Substitutions in a minibinder against a bacterial putative lumazine-binding protein

The starting design was a 92-residue helical minibinder that lay against a bacterial putative lumazine-binding protein, mainly through its second and third helices and the loop between them. All structures and binding effects here are model predictions and may differ from what experiments would show.

Target sequence: MKRYLFFLLLIVSFCLHAQTEDEKAAKQAIIQFFEGFHQKDSAMMQQVVHKDIILQTTFVNKEGKAQLRTQDASGFINAVVSRAESPVWQEKILSYNVQVDGTMANVWTPYEFWLDGKFLHCGVNSFQLFKDNGQWKIIYLIDTRRKQDCKQ

Starting design: EEEEEEEEDEEEKKLIKKLMKRFEELIKELRKLAKELNDKKMLKQAKRMRKTVFYQVYDDEDFDEEERIILLEIMIKRVKKAIKRLKKKKKQ

Predicted starting complex, target first:
Amino acid sequence: MKRYLFFLLLIVSFCLHAQTEDEKAAKQAIIQFFEGFHQKDSAMMQQVVHKDIILQTTFVNKEGKAQLRTQDASGFINAVVSRAESPVWQEKILSYNVQVDGTMANVWTPYEFWLDGKFLHCGVNSFQLFKDNGQWKIIYLIDTRRKQDCKQ
Amino acid sequence: EEEEEEEEDEEEKKLIKKLMKRFEELIKELRKLAKELNDKKMLKQAKRMRKTVFYQVYDDEDFDEEERIILLEIMIKRVKKAIKRLKKKKKQ
């Protein structure tokens, strides 16, 4: 009786540990993506980006109409790593909210974008990840962009 | 309302063209001065600054016109500062 209860507690602890490790690994992939972004390191970014990634941005235009744009992923990464030392691009990630289900993860990151200490816009990044041969890779990123209703 | 927004967009595009012209003039002056002083580091920095600004103004679809203006104003100020520093260096 007590031996079965002990093994059950060990199994529950192992399952909670495995889920927690996947949450940490998915978050770490996003952290590495932004480290590569800030360091202008394409290899660092590409290690956590799936080759078939889709990049999109949604915003409300001056007319009040919702817009959706799709961006070329290799063009984006190339632009990031080619930028000059100045102005300094800073994506300030305000929080990471992680969900994992099997080989899928979502990471929700409210953010601010700054250029040489001057605020440009805020929004949220929504990352979708796939566990590809034991490695979490970003398969979809969509963000919002706005200049009002940012964190105060 | 639509006509007012189109006029504002055209004014922003005209301002971007003016600021880009000014930036290019300053970059050219910076490169000339850096070459005269044999400042290889500044020559490399000027080349990268021009490349970055050119991409962000003309090719980066994620910047809007207001953000491009902010970028150009920042970069004009920085290039002017670099020119001032090199002119002091030349006098020494």

Helix 2 ran along target A79 to A84 and reached W89, while helix 3 covered target S86, P87, L115 and L120. The acidic connecting loop paired with target R145 and K147, and helix 1 formed salt bridges with target K62. Each candidate was built on and compared with the best design so far, called the reference. All substitutions were in the binder.

For binding to the target, E2Y with E67D was predicted to be inconsequential. Position 2 had no stable contact in either form. In helix 3, E67 had packed against target L120 and K147 and hydrogen-bonded to H121, whereas the shorter D67 formed a salt bridge with K147, possibly offsetting those losses. The starting design remained the reference.

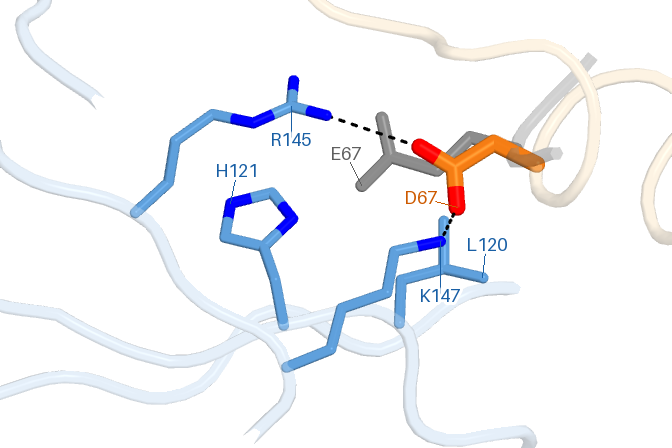
E67D near target L120, H121 and K147, with the old side chain in gray, the new one in orange and target residues in blue. Each close-up shows one of several predicted models, with close polar atoms joined by dashes; the text counts only contacts that most of the models share.

The computed consequence of T52Y with M75Y was weakened binding, and both were dropped. T52 in helix 2 had touched target R83 and hydrogen-bonded to the A84 backbone, and M75 in helix 3 had rested on target S86 and P87. The candidate could not be placed reliably, so crowding by either tyrosine is only a conjecture.

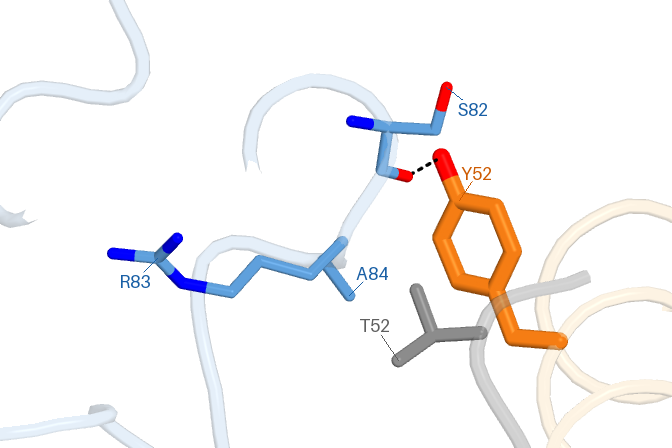
T52Y beside target S82, R83 and A84.

The E5R and E67D variant was scored against the reference, and its predicted binding was judged equivalent. In helix 1, R5 removed a like-charge pairing with target E63 but only grazed K62. D67 kept target L120 and gained a salt bridge to K147, while binder E66 lost its own. Neither substitution was retained.

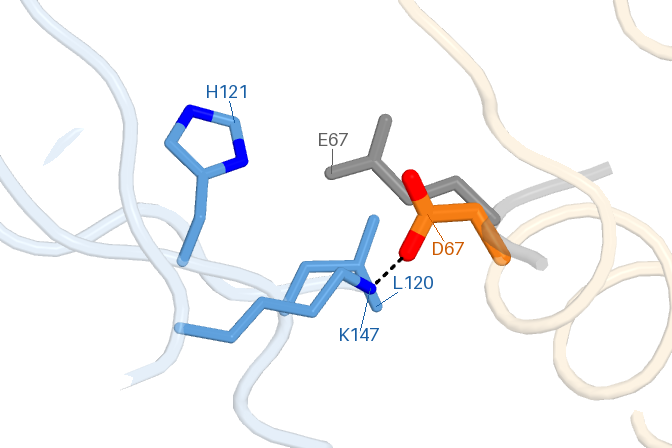
E67D with target L120, H121 and K147.

D62F raised predicted binding. The loop aspartate had hydrogen-bonded to target Q71 and formed a salt bridge with R145. Phenylalanine gave up both but packed against target F76, W89 and F113, keeping the packing and backbone hydrogen bond with R145. Covering this aromatic cluster was apparently worth more than the charge pair, and the candidate became the reference.

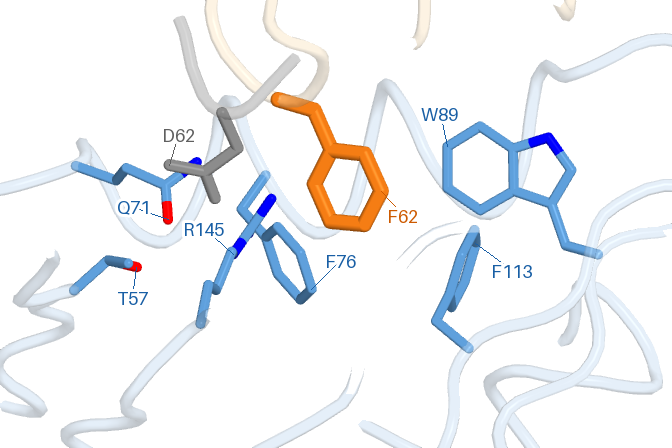
D62F among target Q71, F76, W89, F113 and R145.

The T52S and R78K variant probably bound more strongly, according to the model, and both substitutions were carried forward. S52 kept the threonine's contacts with target R83 and A84. In helix 3, K78 kept the arginine's hydrogen bond to target S86 and salt bridge with D116. The unchanged contacts did not explain the gain.

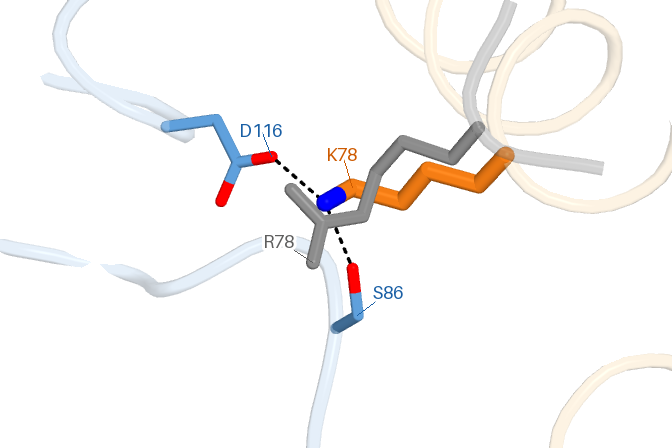
R78K with target S86 and D116.

Given Q45K, the binder was expected to bind the target no differently. This helix 2 position made no lasting contact as either residue, so the added charge had no evident partner. Q45 was kept.

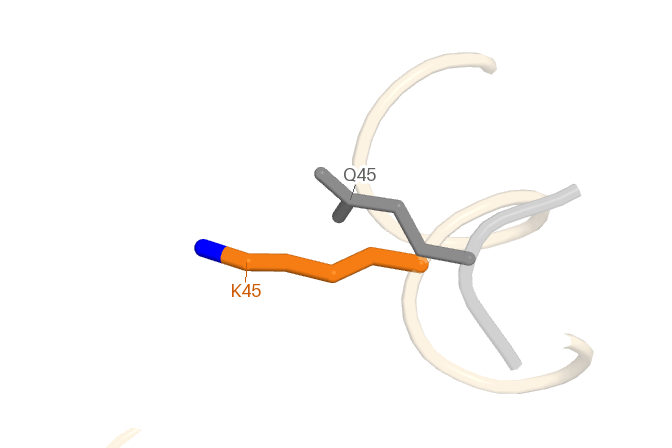
Q45K, with no target residue close enough to be drawn.

For binding to the target, R48F with E67D was predicted to be very harmful. R48 in helix 2 had hydrogen-bonded to the backbone of target R83, despite lying near the like-charged K40; F48 only packed on A84. D67 again lost the hydrogen bond to target H121 and displaced binder E66 as the salt-bridge partner of K147. Earlier tolerance of E67D cast suspicion on F48, without isolating it. Both were discarded.

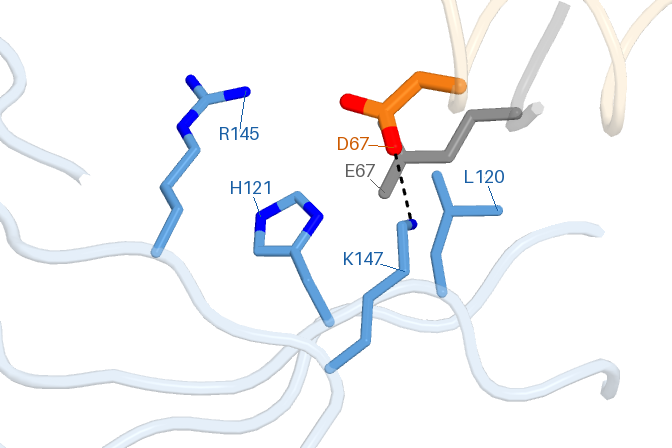
E67D near target L120, H121, R145 and K147.

The modelled consequence of R48E with E67D was weakened binding, so the reference stood. Glutamate removed the like-charge pairing with target K40 but formed no salt bridge there, lost the R83 backbone bond and scarcely reached A84. D67 again contacted target L120 and K147.

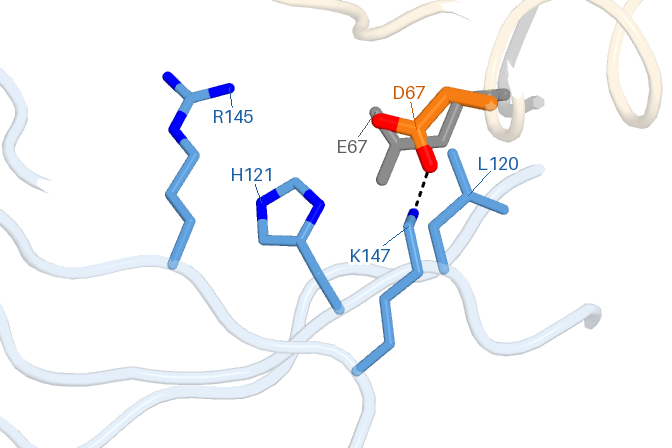
E67D alongside target L120, H121, R145 and K147.

Scored against the reference, the D64H variant was judged worse in predicted binding and was set aside. The loop aspartate had formed a salt bridge with target K147. Histidine packed on target F59 instead, and binder E67 also lost its packing on K147. An acid holding that lysine seemed more useful than the new ring contact.

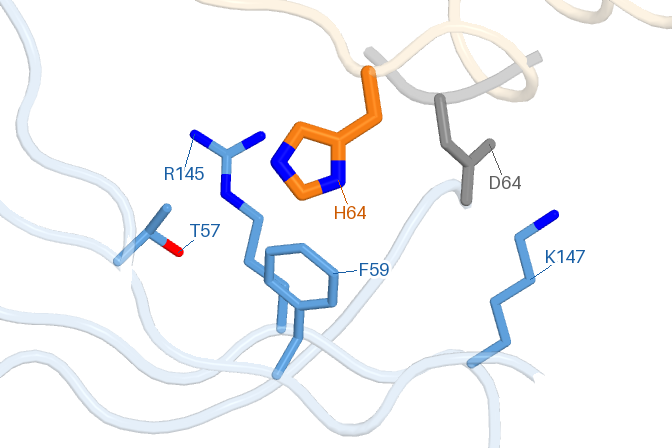
D64H near target F59, R145 and K147.

Here R48W kept predicted binding steady and was not adopted. Tryptophan replaced the arginine's hydrogen bond to the target R83 backbone with one to the S82 backbone, and packed along R83, A84 and E85. Both residues can donate a side-chain hydrogen bond at long reach, which may explain their equivalence.

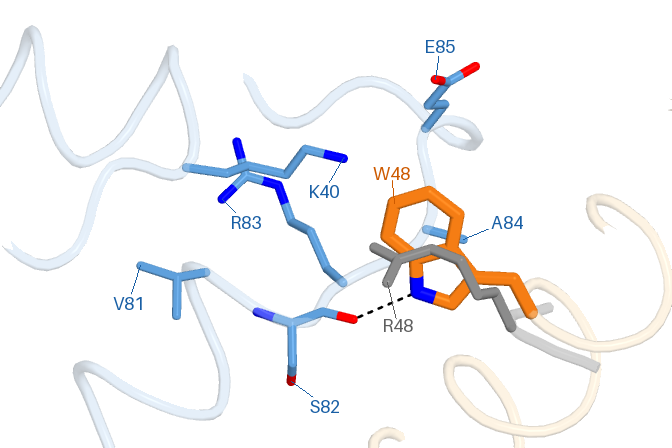
R48W beside target K40 and S82 to E85.

The S52T variant probably bound less strongly, by prediction, and serine stayed. Threonine kept the hydrogen bond and packing with target A84 but lost the packing on R83, perhaps because its extra methyl group fitted poorly so near the target backbone. This reversal supported a role for S52 in the earlier paired gain.

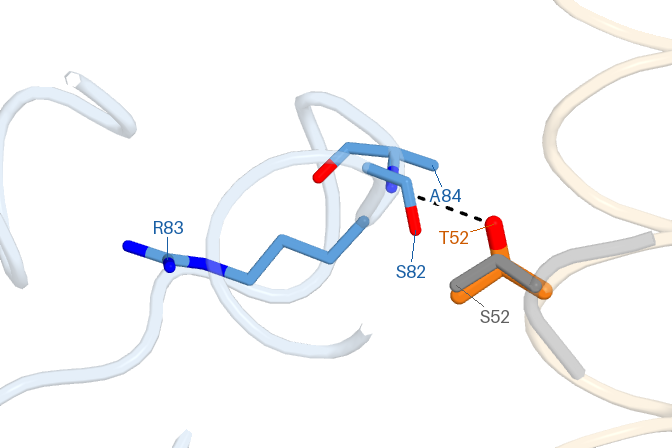
S52T beside target S82, R83 and A84.

Given R48N and L71I, the binder was expected to bind the target worse, and neither was kept. The short asparagine lost the bond to the target R83 backbone and only brushed A84. In helix 3, L71 had spanned target P87 and L115, whereas isoleucine reached only L115. Either loss could have been responsible.

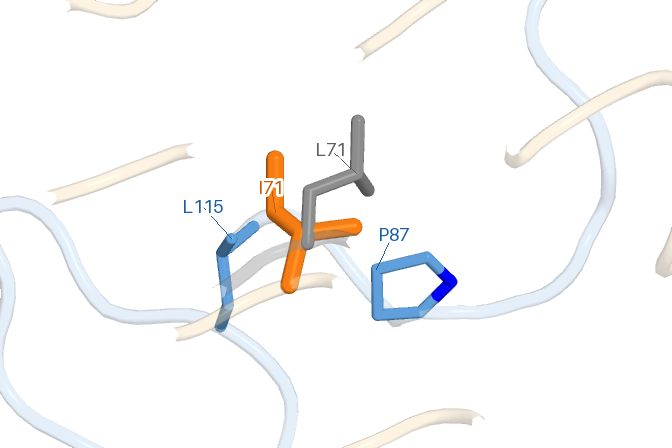
L71I with target P87 and L115.

For predicted binding, E5N was inconsequential, and E5 remained. Asparagine still packed on target K62 and removed the like-charge pairing with E63. As with E5R, relieving that apparent repulsion brought no clear benefit.

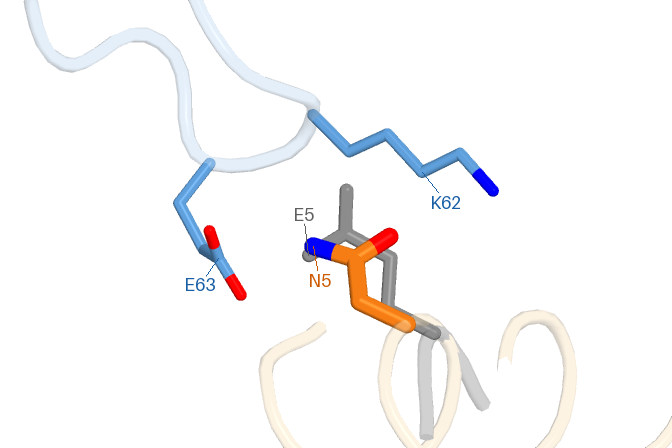
E5N near target K62 and E63.

The computed consequence of F62W with D64E was weakened binding, leaving the reference unchanged. W62 kept the aromatic cluster and added target F37, but no longer packed on R145. The longer E64 paired with target R69 instead of K147. Loss of the K147 bridge echoed D64H, although the larger ring could also have contributed.

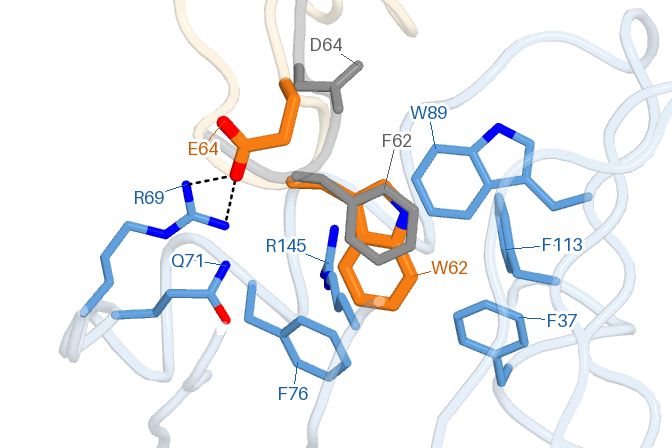
F62W and D64E among target F37, R69, F76, W89, F113 and R145.

The E61P variant was compared with the reference, and its predicted binding was judged better. Proline kept the backbone hydrogen bond to target R69 and packed on Q71 instead of R69. Binder F63 and L71 lost contacts with target F113 and P87, respectively, so the gain may have come from stiffening the loop beside F62. This candidate became the reference.

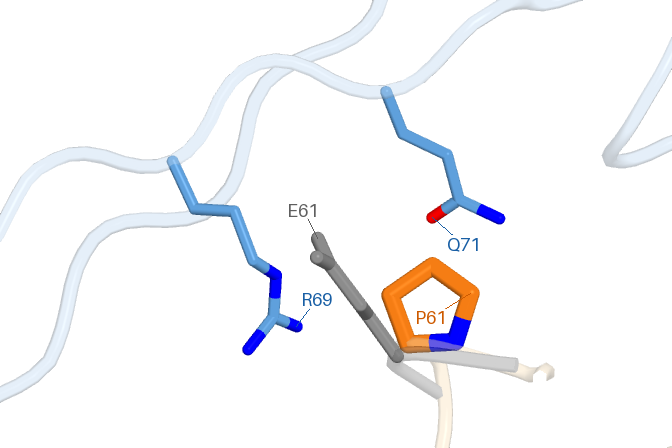
E61P with target R69 and Q71.

M49I with Y58F raised modelled binding, and both were adopted. In helix 2, M49 had skimmed target A84, I49 skimmed both A84 and S86, and position 58 had no persistent contact as either residue. Binder Q56 gained packing on target W89, while K78 lost packing on S86. These small shifts neither explained the gain nor assigned it to one substitution.

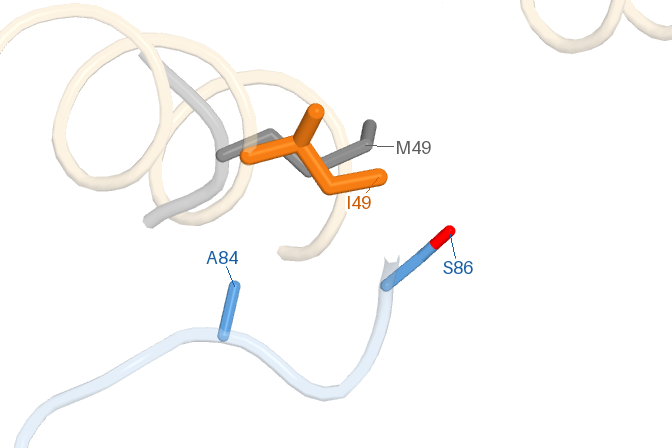
M49I near target A84 and S86.

The R48F and L71E variant was predicted to bind much less strongly and was rejected. In this reference R48 packed on target A84 without the R83 backbone bond, and F48 extended that packing to S82 and R83. E71 lost target P87 and placed a charge against the nonpolar L115, a plausible penalty. However, both R48F candidates fared very poorly, so F48 also remained suspect.

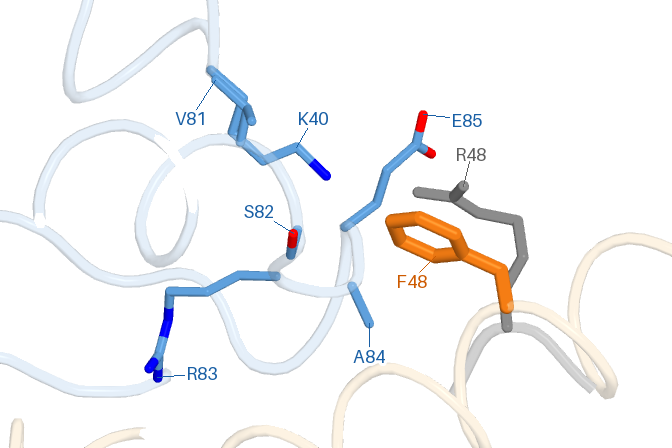
R48F beside target K40 and S82 to E85.

The best design overall carried M49I, T52S, Y58F, E61P, D62F and R78K. Its predicted binding was far better than that of the starting design, and its interface was modelled with confidence.

Final design: EEEEEEEEDEEEKKLIKKLMKRFEELIKELRKLAKELNDKKMLKQAKRIRKSVFYQVFDDPFFDEEERIILLEIMIKKVKKAIKRLKKKKKQ

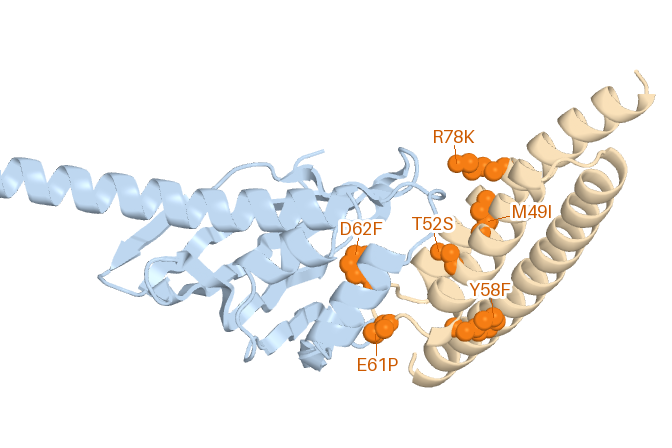
The whole final complex, with the target in pale blue, the binder in pale orange and side chains that differ from the start as orange spheres.

For this target, the predictions favored a binder loop with proline at 61, phenylalanine at 62 against target F76, W89 and F113, and aspartate at 64 paired with K147. Along helix 2 they favored a small serine at 52 against target A84, and arginine or tryptophan at 48; I49 and F58 were supported only as a pair. On helix 3 the favored design kept nonpolar I70, L71, I74 and M75 over target P87, L115 and L120, flanked by acids near K147 and a basic residue at 78 facing D116. Binder positions 2, 5 and 45 appeared to matter little. The predictions disfavored histidine at 64 and threonine at 52. Less certainly, since these were tested only in pairs, they argued against phenylalanine, glutamate or asparagine at 48, tyrosine at 52 or 75, tryptophan at 62, glutamate at 64, and isoleucine or glutamate at 71.